Sequence variants of a minibinder against FlgA

The target is the flagella basal body P-ring formation protein FlgA from Gammaproteobacteria.

Target sequence: MRWPALLLLTLPIAAHAAPAQLVVSVASGAHETVTYRYPLEAVKQELDLRESARYDVALKDKATGRDVCREAQYKTGLLLTLRPLAANGSGSQSVEVVGQVSELASLTDGAKLSCGTNQEISLAHRAFSDTVVVEQNRSRAIVIDGQHTVILKMQ

Starting binder sequence: SVIIMDVDEEEVVREFEKIANSKNKEIREKAQRVEEILQNNGDKREVRKLLKELGKILTPEQFLYLSQYILAAMMQ

A model of the two together, with the target as the first chain:
């Protein structure tokens, strides 16, 4: 009894091309060098690479007349937002980059109250915005104030 | 200032080698230490510290290549 020859359907392996990713690596000296991976279909991504530091606040509460002393925080460094834009069909990816760099301009002692010394803080902020095109086989670097480097690539 | 550029791996290595052969002793020794740590898969926290220290004394152009060199080594 001969077995009927069943055609083995050789389905093409549907190559599920892994979704292309935007790979972002950052060096800033304040953090370990880190790598983030984002799907290209994603909404904007925020990278908060700032460091927190503390300073003293001492003030007289006008409502109660009492001295109030507490620690407050400030943040310095890079805050970065990345938004992949619609693909243009060429194998490249446009990315909207919005960034802010925050730096300590001054931190000085001010009024001295019974519970502590007030510190007066001034921060400087700079913002930038650009659209960066990332090609499939080419990395792009964004260098900010000679202090932060961001590498973007496709994978 | 914000610079956006292509990453040229051969240029990055070449420019890093100039930093690691700097006539400035502090720059040279710290950059060579970075290279040594990266080649031996050493303590990445020390690399971060060296990057911060070098960032205070390097030109923006030198920092650009140093940081790209470090990132390229760590992405492998």
């Amino acid at each position: 009894m001969r077995w009927p020859a069943l055609l083995l359907l050789t389905l093409p392996i549907a190559a599920h091309a892994a979704p292309a990713q935007l790979v972002v690596s950052v060096a800033s000296g304040a953090h370990e060098t880190v790598t983030y991976r984002y799907p290209l279909e994603a909404v904007k991504q925020e990278l908060d690479l700032r460091e927190s530091a503390r300073y003293d606040v001492a003030l007289k509460d006008k409502a109660t007349g009492r001295d109030v002393c507490r620690e407050a925080q400030y943040k310095t460094g890079l805050l970065l937002t990345l938004r992949p834009l619609a693909a243009n069909g060429s194998g490249s990816q446009s990315v909207e980059v919005v960034g802010q760099v925050s730096e300590l301009a001054s931190l000085t002692d001010g009024a001295k109250l019974s519970c502590g010394t007030n510190q007066e803080i001034s921060l400087a902020h700079r913002a930038f915005s650009d659209t960066v095109v990332v090609e499939q086989n080419r990395s792009r670097a964004i260098v900010i104030d000679g202090q932060h480097t961001v590498i973007l690539k496709m994978q | 200032s914000v610079i956006i550029m292509d990453v040229d791996e051969e240029e990055v290595v070449r420019e890093f080698e100039k930093i690691a052969n700097s006539k400035n002793k502090e720059i040279r020794e710290k950059a060579q230490r970075v290279e040594e740590i990266l080649q031996n898969n050493g303590d990445k926290r020390e690399v971060r510290k060296l990057l911060k220290e070098l960032g205070k004394i390097l030109t923006p152009e030198q920092f650009l290549y140093l940081s790209q060199y470090i990132l390229a080594a760590m992405m492998q």

All structures and binding outcomes described here are computed predictions, with no experimental measurement behind them.

Round 1 introduces p.Leu51Arg into binder helix 3, where leucine rests against target Ala27. The predicted effect on affinity is beneficial, and the variant becomes the current lead. Arginine keeps the Ala27 contact, while binder Asp6 and Phe63 lose some packing, so the contacts do not explain the gain.

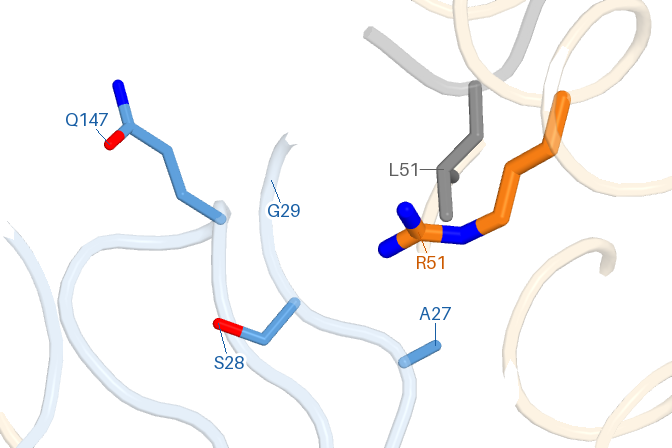
The p.Leu51Arg site, with the old side chain in gray, the new one in orange, and target Ala27, Ser28, Gly29 and Gln147 in blue. In every panel, a dashed line is a polar contact in that particular model; the discussion ignores those that don't recur across predictions.

Round 2 tests p.Asp6Lys in the binder's strand, where aspartate forms salt bridges with target Arg138 and Arg140. The mutation is predicted to give a far looser binder than the current lead and is discarded. No reliable bound arrangement emerges, probably because lysine replaces attraction to the arginines with repulsion.

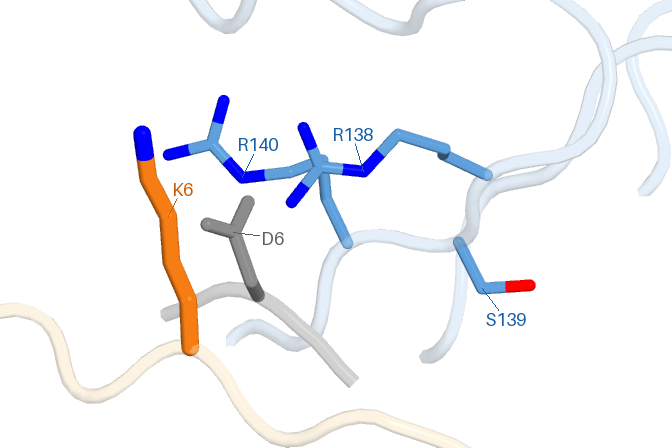
The p.Asp6Lys variant laid onto the earlier design's pose, beside target Arg138, Ser139 and Arg140.

Round 3 tests p.Arg51Phe, replacing the arginine that lies against target Ala27. The variant is expected to bind less strongly, so Arg51 stays. Phenylalanine also contacts Ala27, but both it and leucine trail arginine, suggesting that this site prefers a flexible chain with a polar tip to a purely hydrophobic one.

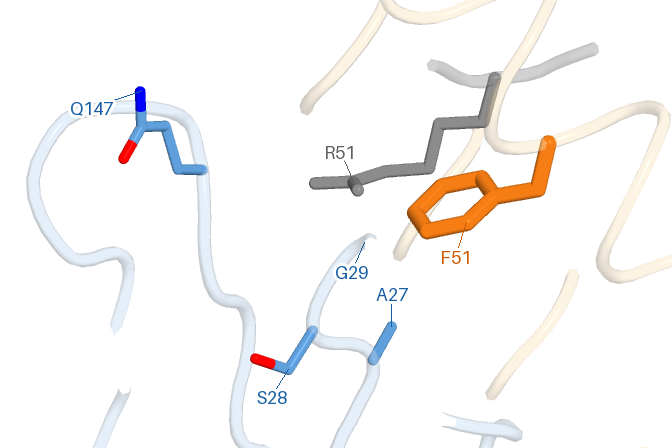
The p.Arg51Phe site with target Ala27, Ser28, Gly29 and Gln147.

Round 4 introduces p.Ala72Leu into helix 4, where alanine only grazes target Ile151. With this mutation, the modelled binder holds the target more firmly and becomes the current lead. Leucine packs against Ile151, plausibly filling hydrophobic space that a methyl group leaves open. Binder Glu9 also gains a hydrogen bond to target Ser139 and a salt bridge with target Lys153, and the backbone of binder Met75 bonds to target Arg37.

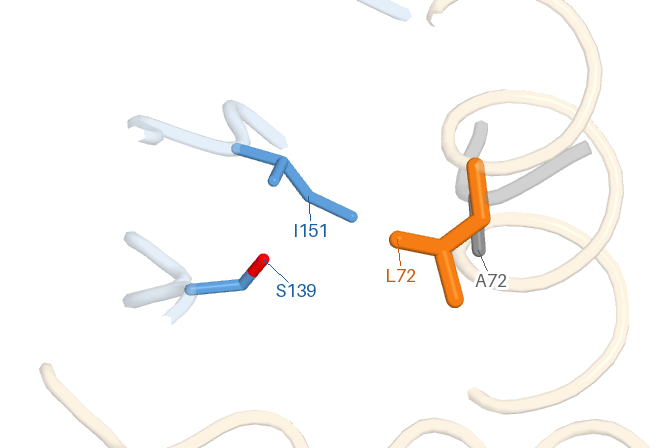
The p.Ala72Leu site with target Ser139 and Ile151.

Round 5 tests p.Met74Tyr in helix 4, where methionine contacts target Thr33. In short, essentially no change in binding is predicted, and Met74 is retained. Tyrosine meets the same threonine, and the backbone hydrogen bond of binder Met75 shifts from target Arg37 to Gln155. The ring apparently adds little.

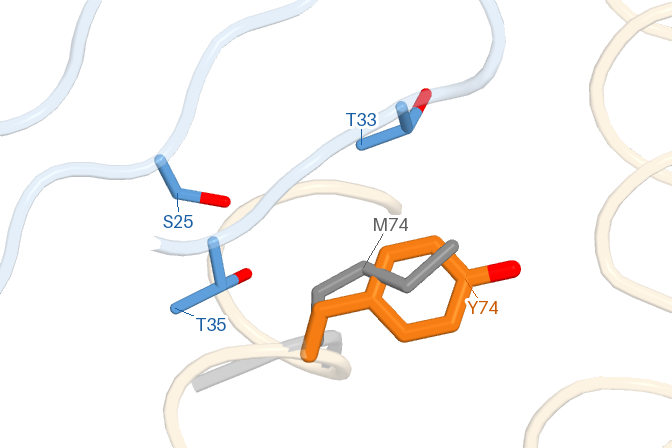
The p.Met74Tyr site with target Ser25, Thr33 and Thr35.

Round 6 tests p.Phe63Leu in helix 4, where phenylalanine lightly brushes target Gly146. The computed effect on affinity is detrimental, so Phe63 stays. Leucine makes similarly faint contact, while binder Asp43 now lies near target Glu32. Repulsion between these acids may contribute, but the local contacts offer no explanation.

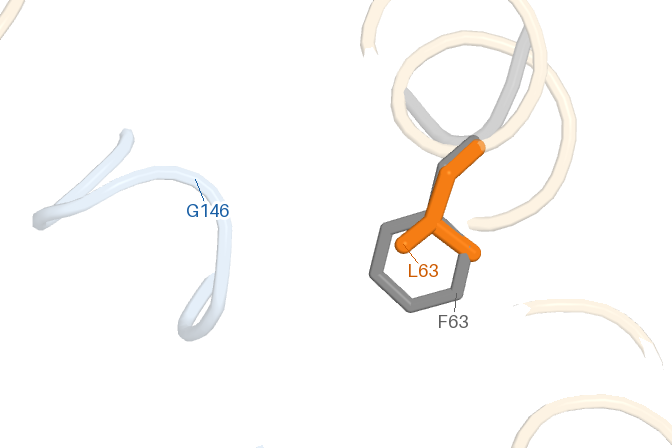
The p.Phe63Leu site with target Gly146.

Round 7 introduces p.Arg48Ala into helix 3. The arginine lies along target loop residues Ala30, His31 and Glu32 and hydrogen-bonds to the Ala30 backbone. The mutation is predicted to make a tighter binder and is carried forward. Alanine scarcely reaches the loop, but binder Ser67, Leu71 and Met74 gain packing against target Thr149, Val150 and Val34, respectively. Removing bulk may let helix 4 settle more closely onto the target's strands.

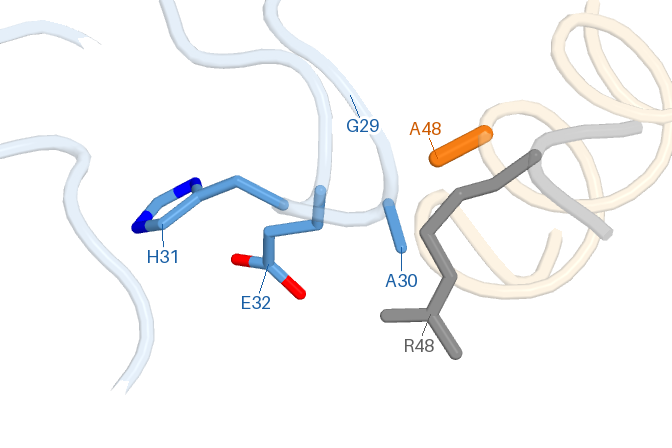
The p.Arg48Ala site with target Gly29, Ala30, His31 and Glu32.

Round 8 combines p.Glu10Asp and p.Leu71Tyr. Glu10 in helix 1 has no persistent target contact, whereas Leu71 in helix 4 nestles among target Ser25, Val26, Ala27, Thr149, Val150 and Ile151. The variant is expected to bind far less strongly and is dropped. Its position on the target cannot be assigned with confidence. A larger, hydroxyl-bearing ring probably fits poorly in the leucine's place, although neither mutation is tested alone.

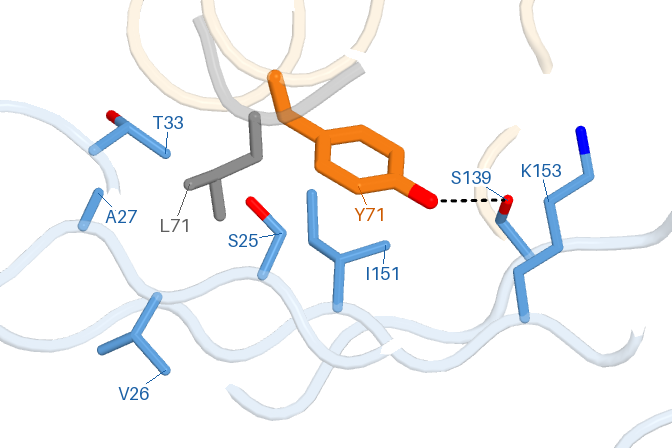
The p.Leu71Tyr site with target Ser25, Val26, Ala27, Thr33, Ser139, Ile151 and Lys153.

Round 9 tests p.Ala48Tyr, replacing the alanine that skims the target loop from Gly29 to Glu32. With tyrosine, the modelled binder holds the target less firmly, and Ala48 stays. Tyrosine packs against target Glu32 and Thr33 and hydrogen-bonds to the Thr33 backbone, while binder Arg51 bonds to the backbone of target Gly29. However, binder Arg45, Ser67 and Ile70 lose their packing against target Glu32, Thr149 and Thr33, respectively. The ring seems to gain its contacts at its neighbors' expense.

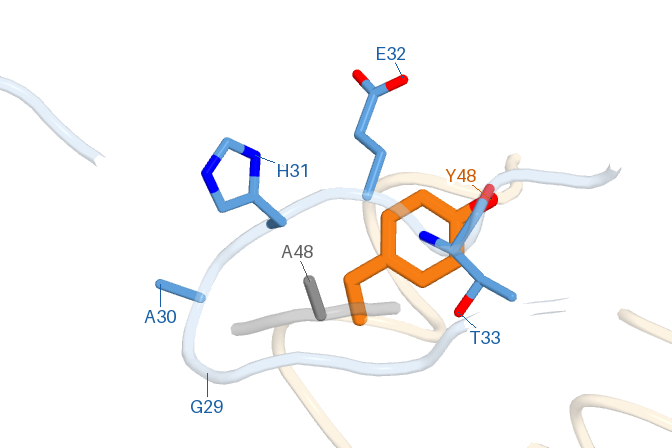
The p.Ala48Tyr site with target residues Gly29 to Thr33.

Round 10 introduces p.Gln39Phe into helix 2, where glutamine makes no lasting contact with the target. The prediction, in brief, is about the same binding, and the current lead stands. Phenylalanine also finds no stable partner, which probably accounts for the result.

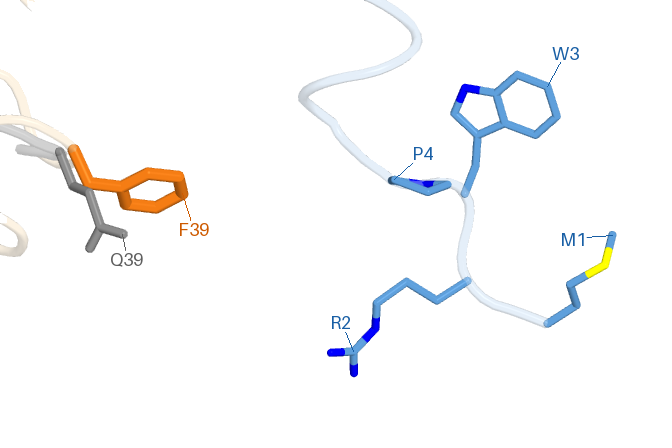
The p.Gln39Phe site with target Met1, Arg2, Trp3 and Pro4.

Round 11 combines p.Arg51Lys and p.Phe63Tyr. In the current lead, Arg51 contacts target Ala27 and hydrogen-bonds to the backbone of target Gln147, while Phe63 grazes target Gly146 and Gln147. The predicted effect on affinity is strongly detrimental, and neither mutation is kept. Lysine loses the hydrogen bond and only brushes target Ala27 and Gly29, tyrosine has no consistent contact, and the helix 4 packing gained in round 7 disappears. Positive charge alone may not substitute for arginine's guanidinium group, but the tyrosine could also be responsible.

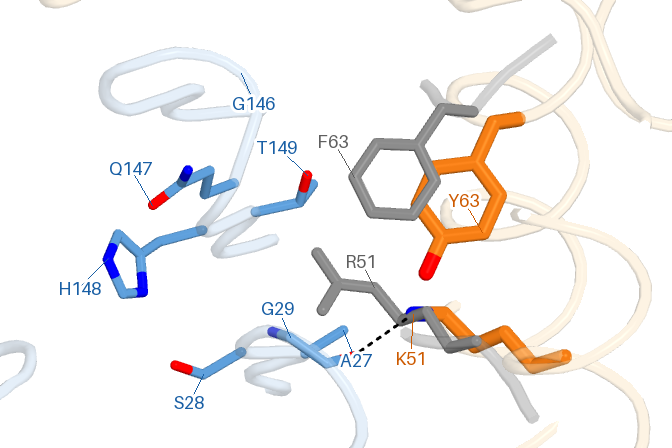
The p.Arg51Lys and p.Phe63Tyr sites with target Ala27 to Gly29 and Gly146 to Thr149.

Round 12 combines p.Ile4Val and p.Gln76Ala. Ile4 in the binder's strand touches target Asp130, Val132 and Ile142, while the terminal Gln76 has no regular partner. The variant is expected to bind about as strongly and is not adopted. Valine retains only the Val132 contact and alanine makes no steady one, suggesting that isoleucine's extra reach matters little.

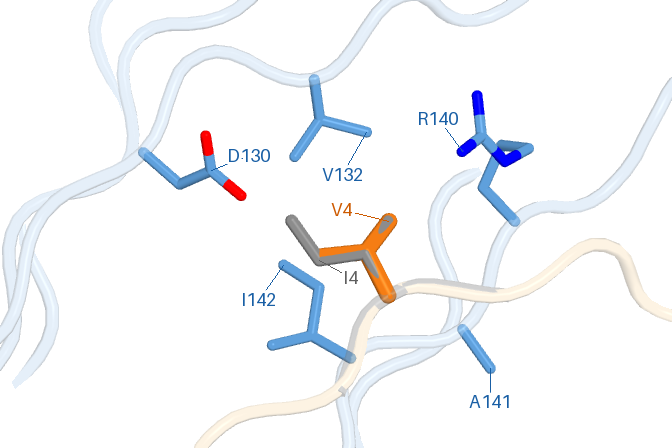
The p.Ile4Val site with target Asp130, Val132, Arg140, Ala141 and Ile142.

Round 13 tests p.Ala48Leu at the alanine bordering target Gly29 to Glu32. With leucine, the modelled binder holds the target much less firmly, and Ala48 is retained. Leucine contacts target Glu32 and Thr33, but binder Arg45 and Ser67 lose their packing, and binder Arg51 moves its hydrogen bond from the backbone of target Gln147 to that of Gly29. Arginine, tyrosine and leucine all trail alanine, consistent with crowding. Leucine costs more than the larger tyrosine, so shape or polarity probably matters too.

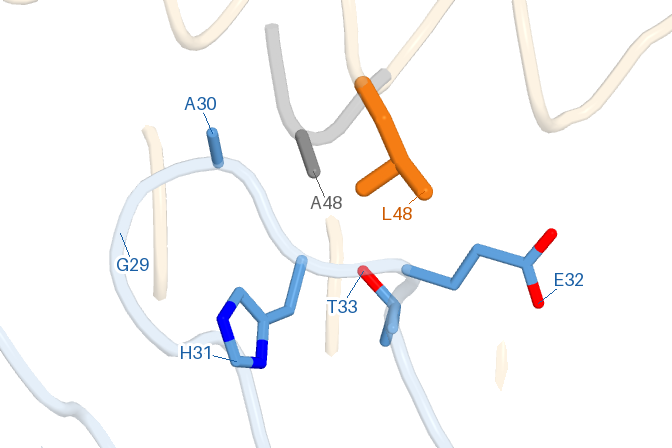
The p.Ala48Leu site with target residues Gly29 to Thr33.

Round 14 introduces p.Ile3Glu into the binder's strand, where isoleucine pairs with target Val143 through a backbone hydrogen bond. In short, no appreciable change in binding is predicted, and Ile3 stays. Glutamate preserves the bond, while binder Met5 gains packing against target Val143 and binder Leu71 loses it against target Val150. This position appears to act mainly through its backbone.

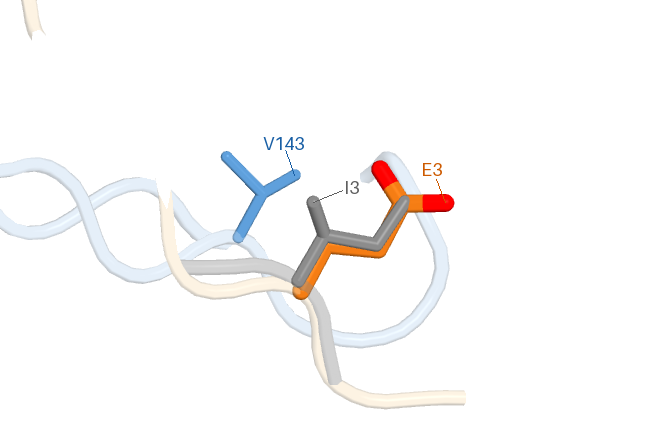
The p.Ile3Glu site with target Val143.

Round 15 tests p.Gln32Lys in binder helix 2, where glutamine has no sustained target contact. Essentially no effect on affinity is expected, and the current lead is unchanged. Lysine likewise does not engage the target, so its charge presumably goes unused.

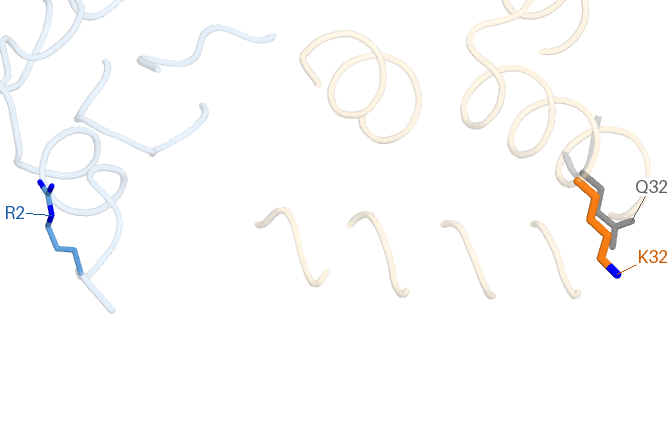
The p.Gln32Lys site with target Arg2.

Round 16 combines p.Asn21Leu and p.Lys52Leu. Asn21 in helix 1 makes no stable target contact, and Lys52 in helix 3 just reaches target Ala30. The pair is predicted to make a tighter binder, and both mutations are kept. Leu21 remains off the interface, while Leu52 packs against target Gly29 and Ala30. Binder Arg45 gains a hydrogen bond to the target Ala30 backbone and a salt bridge with target Glu51, and the backbone of binder Leu71 bonds to target Ser25. Nonpolar packing against the small loop residues is a plausible cause, though the two mutations' contributions are not separated.

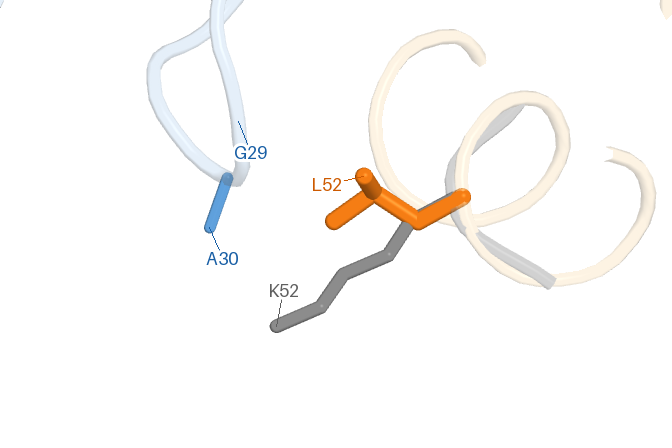
The p.Lys52Leu site with target Gly29 and Ala30.

The best design overall carries p.Asn21Leu, p.Arg48Ala, p.Leu51Arg, p.Lys52Leu and p.Ala72Leu. It has a confidently modelled interface and ranks far above the starting design in predicted binding.

Final binder sequence: SVIIMDVDEEEVVREFEKIALSKNKEIREKAQRVEEILQNNGDKREVAKLRLELGKILTPEQFLYLSQYILLAMMQ

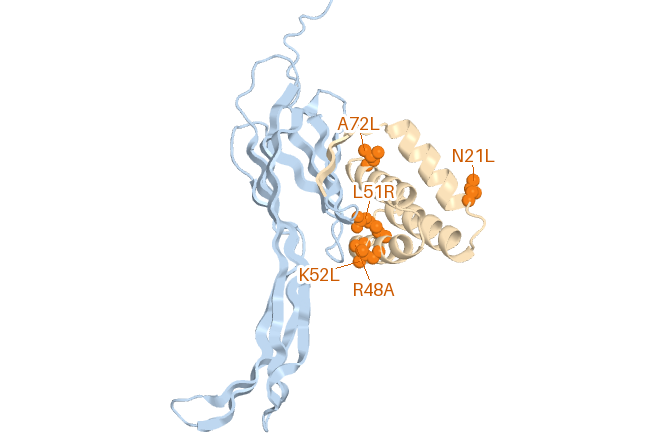
The whole final complex, with the target in pale blue, the binder in pale orange and the side chains that differ from the start as orange spheres.

The predictions favor a binder whose N-terminal strand pairs with FlgA, with the backbones of binder residues 1, 3, 5 and 7 bonding to target Asp145, Val143, Ala141 and Ser139. Aspartate at binder position 6 complements target Arg140, and binder Glu9 pairs with target Lys153. Helix 4 supplies hydrophobic side chains, with Leu71, Leu72 and Met75 gathered around target Ile151, and phenylalanine is preferred to leucine at 63. In helix 3, the predictions favor alanine at 48, arginine at 51 and, on the evidence of a paired mutation, leucine at 52. The substitutions tried at binder positions 3, 4, 32, 39, 74 and 76 make little predicted difference. The changes to avoid are a positive charge at 6, bulky side chains at 48, purely hydrophobic ones at 51 and, less certainly, tyrosine at 71 or lysine at 51.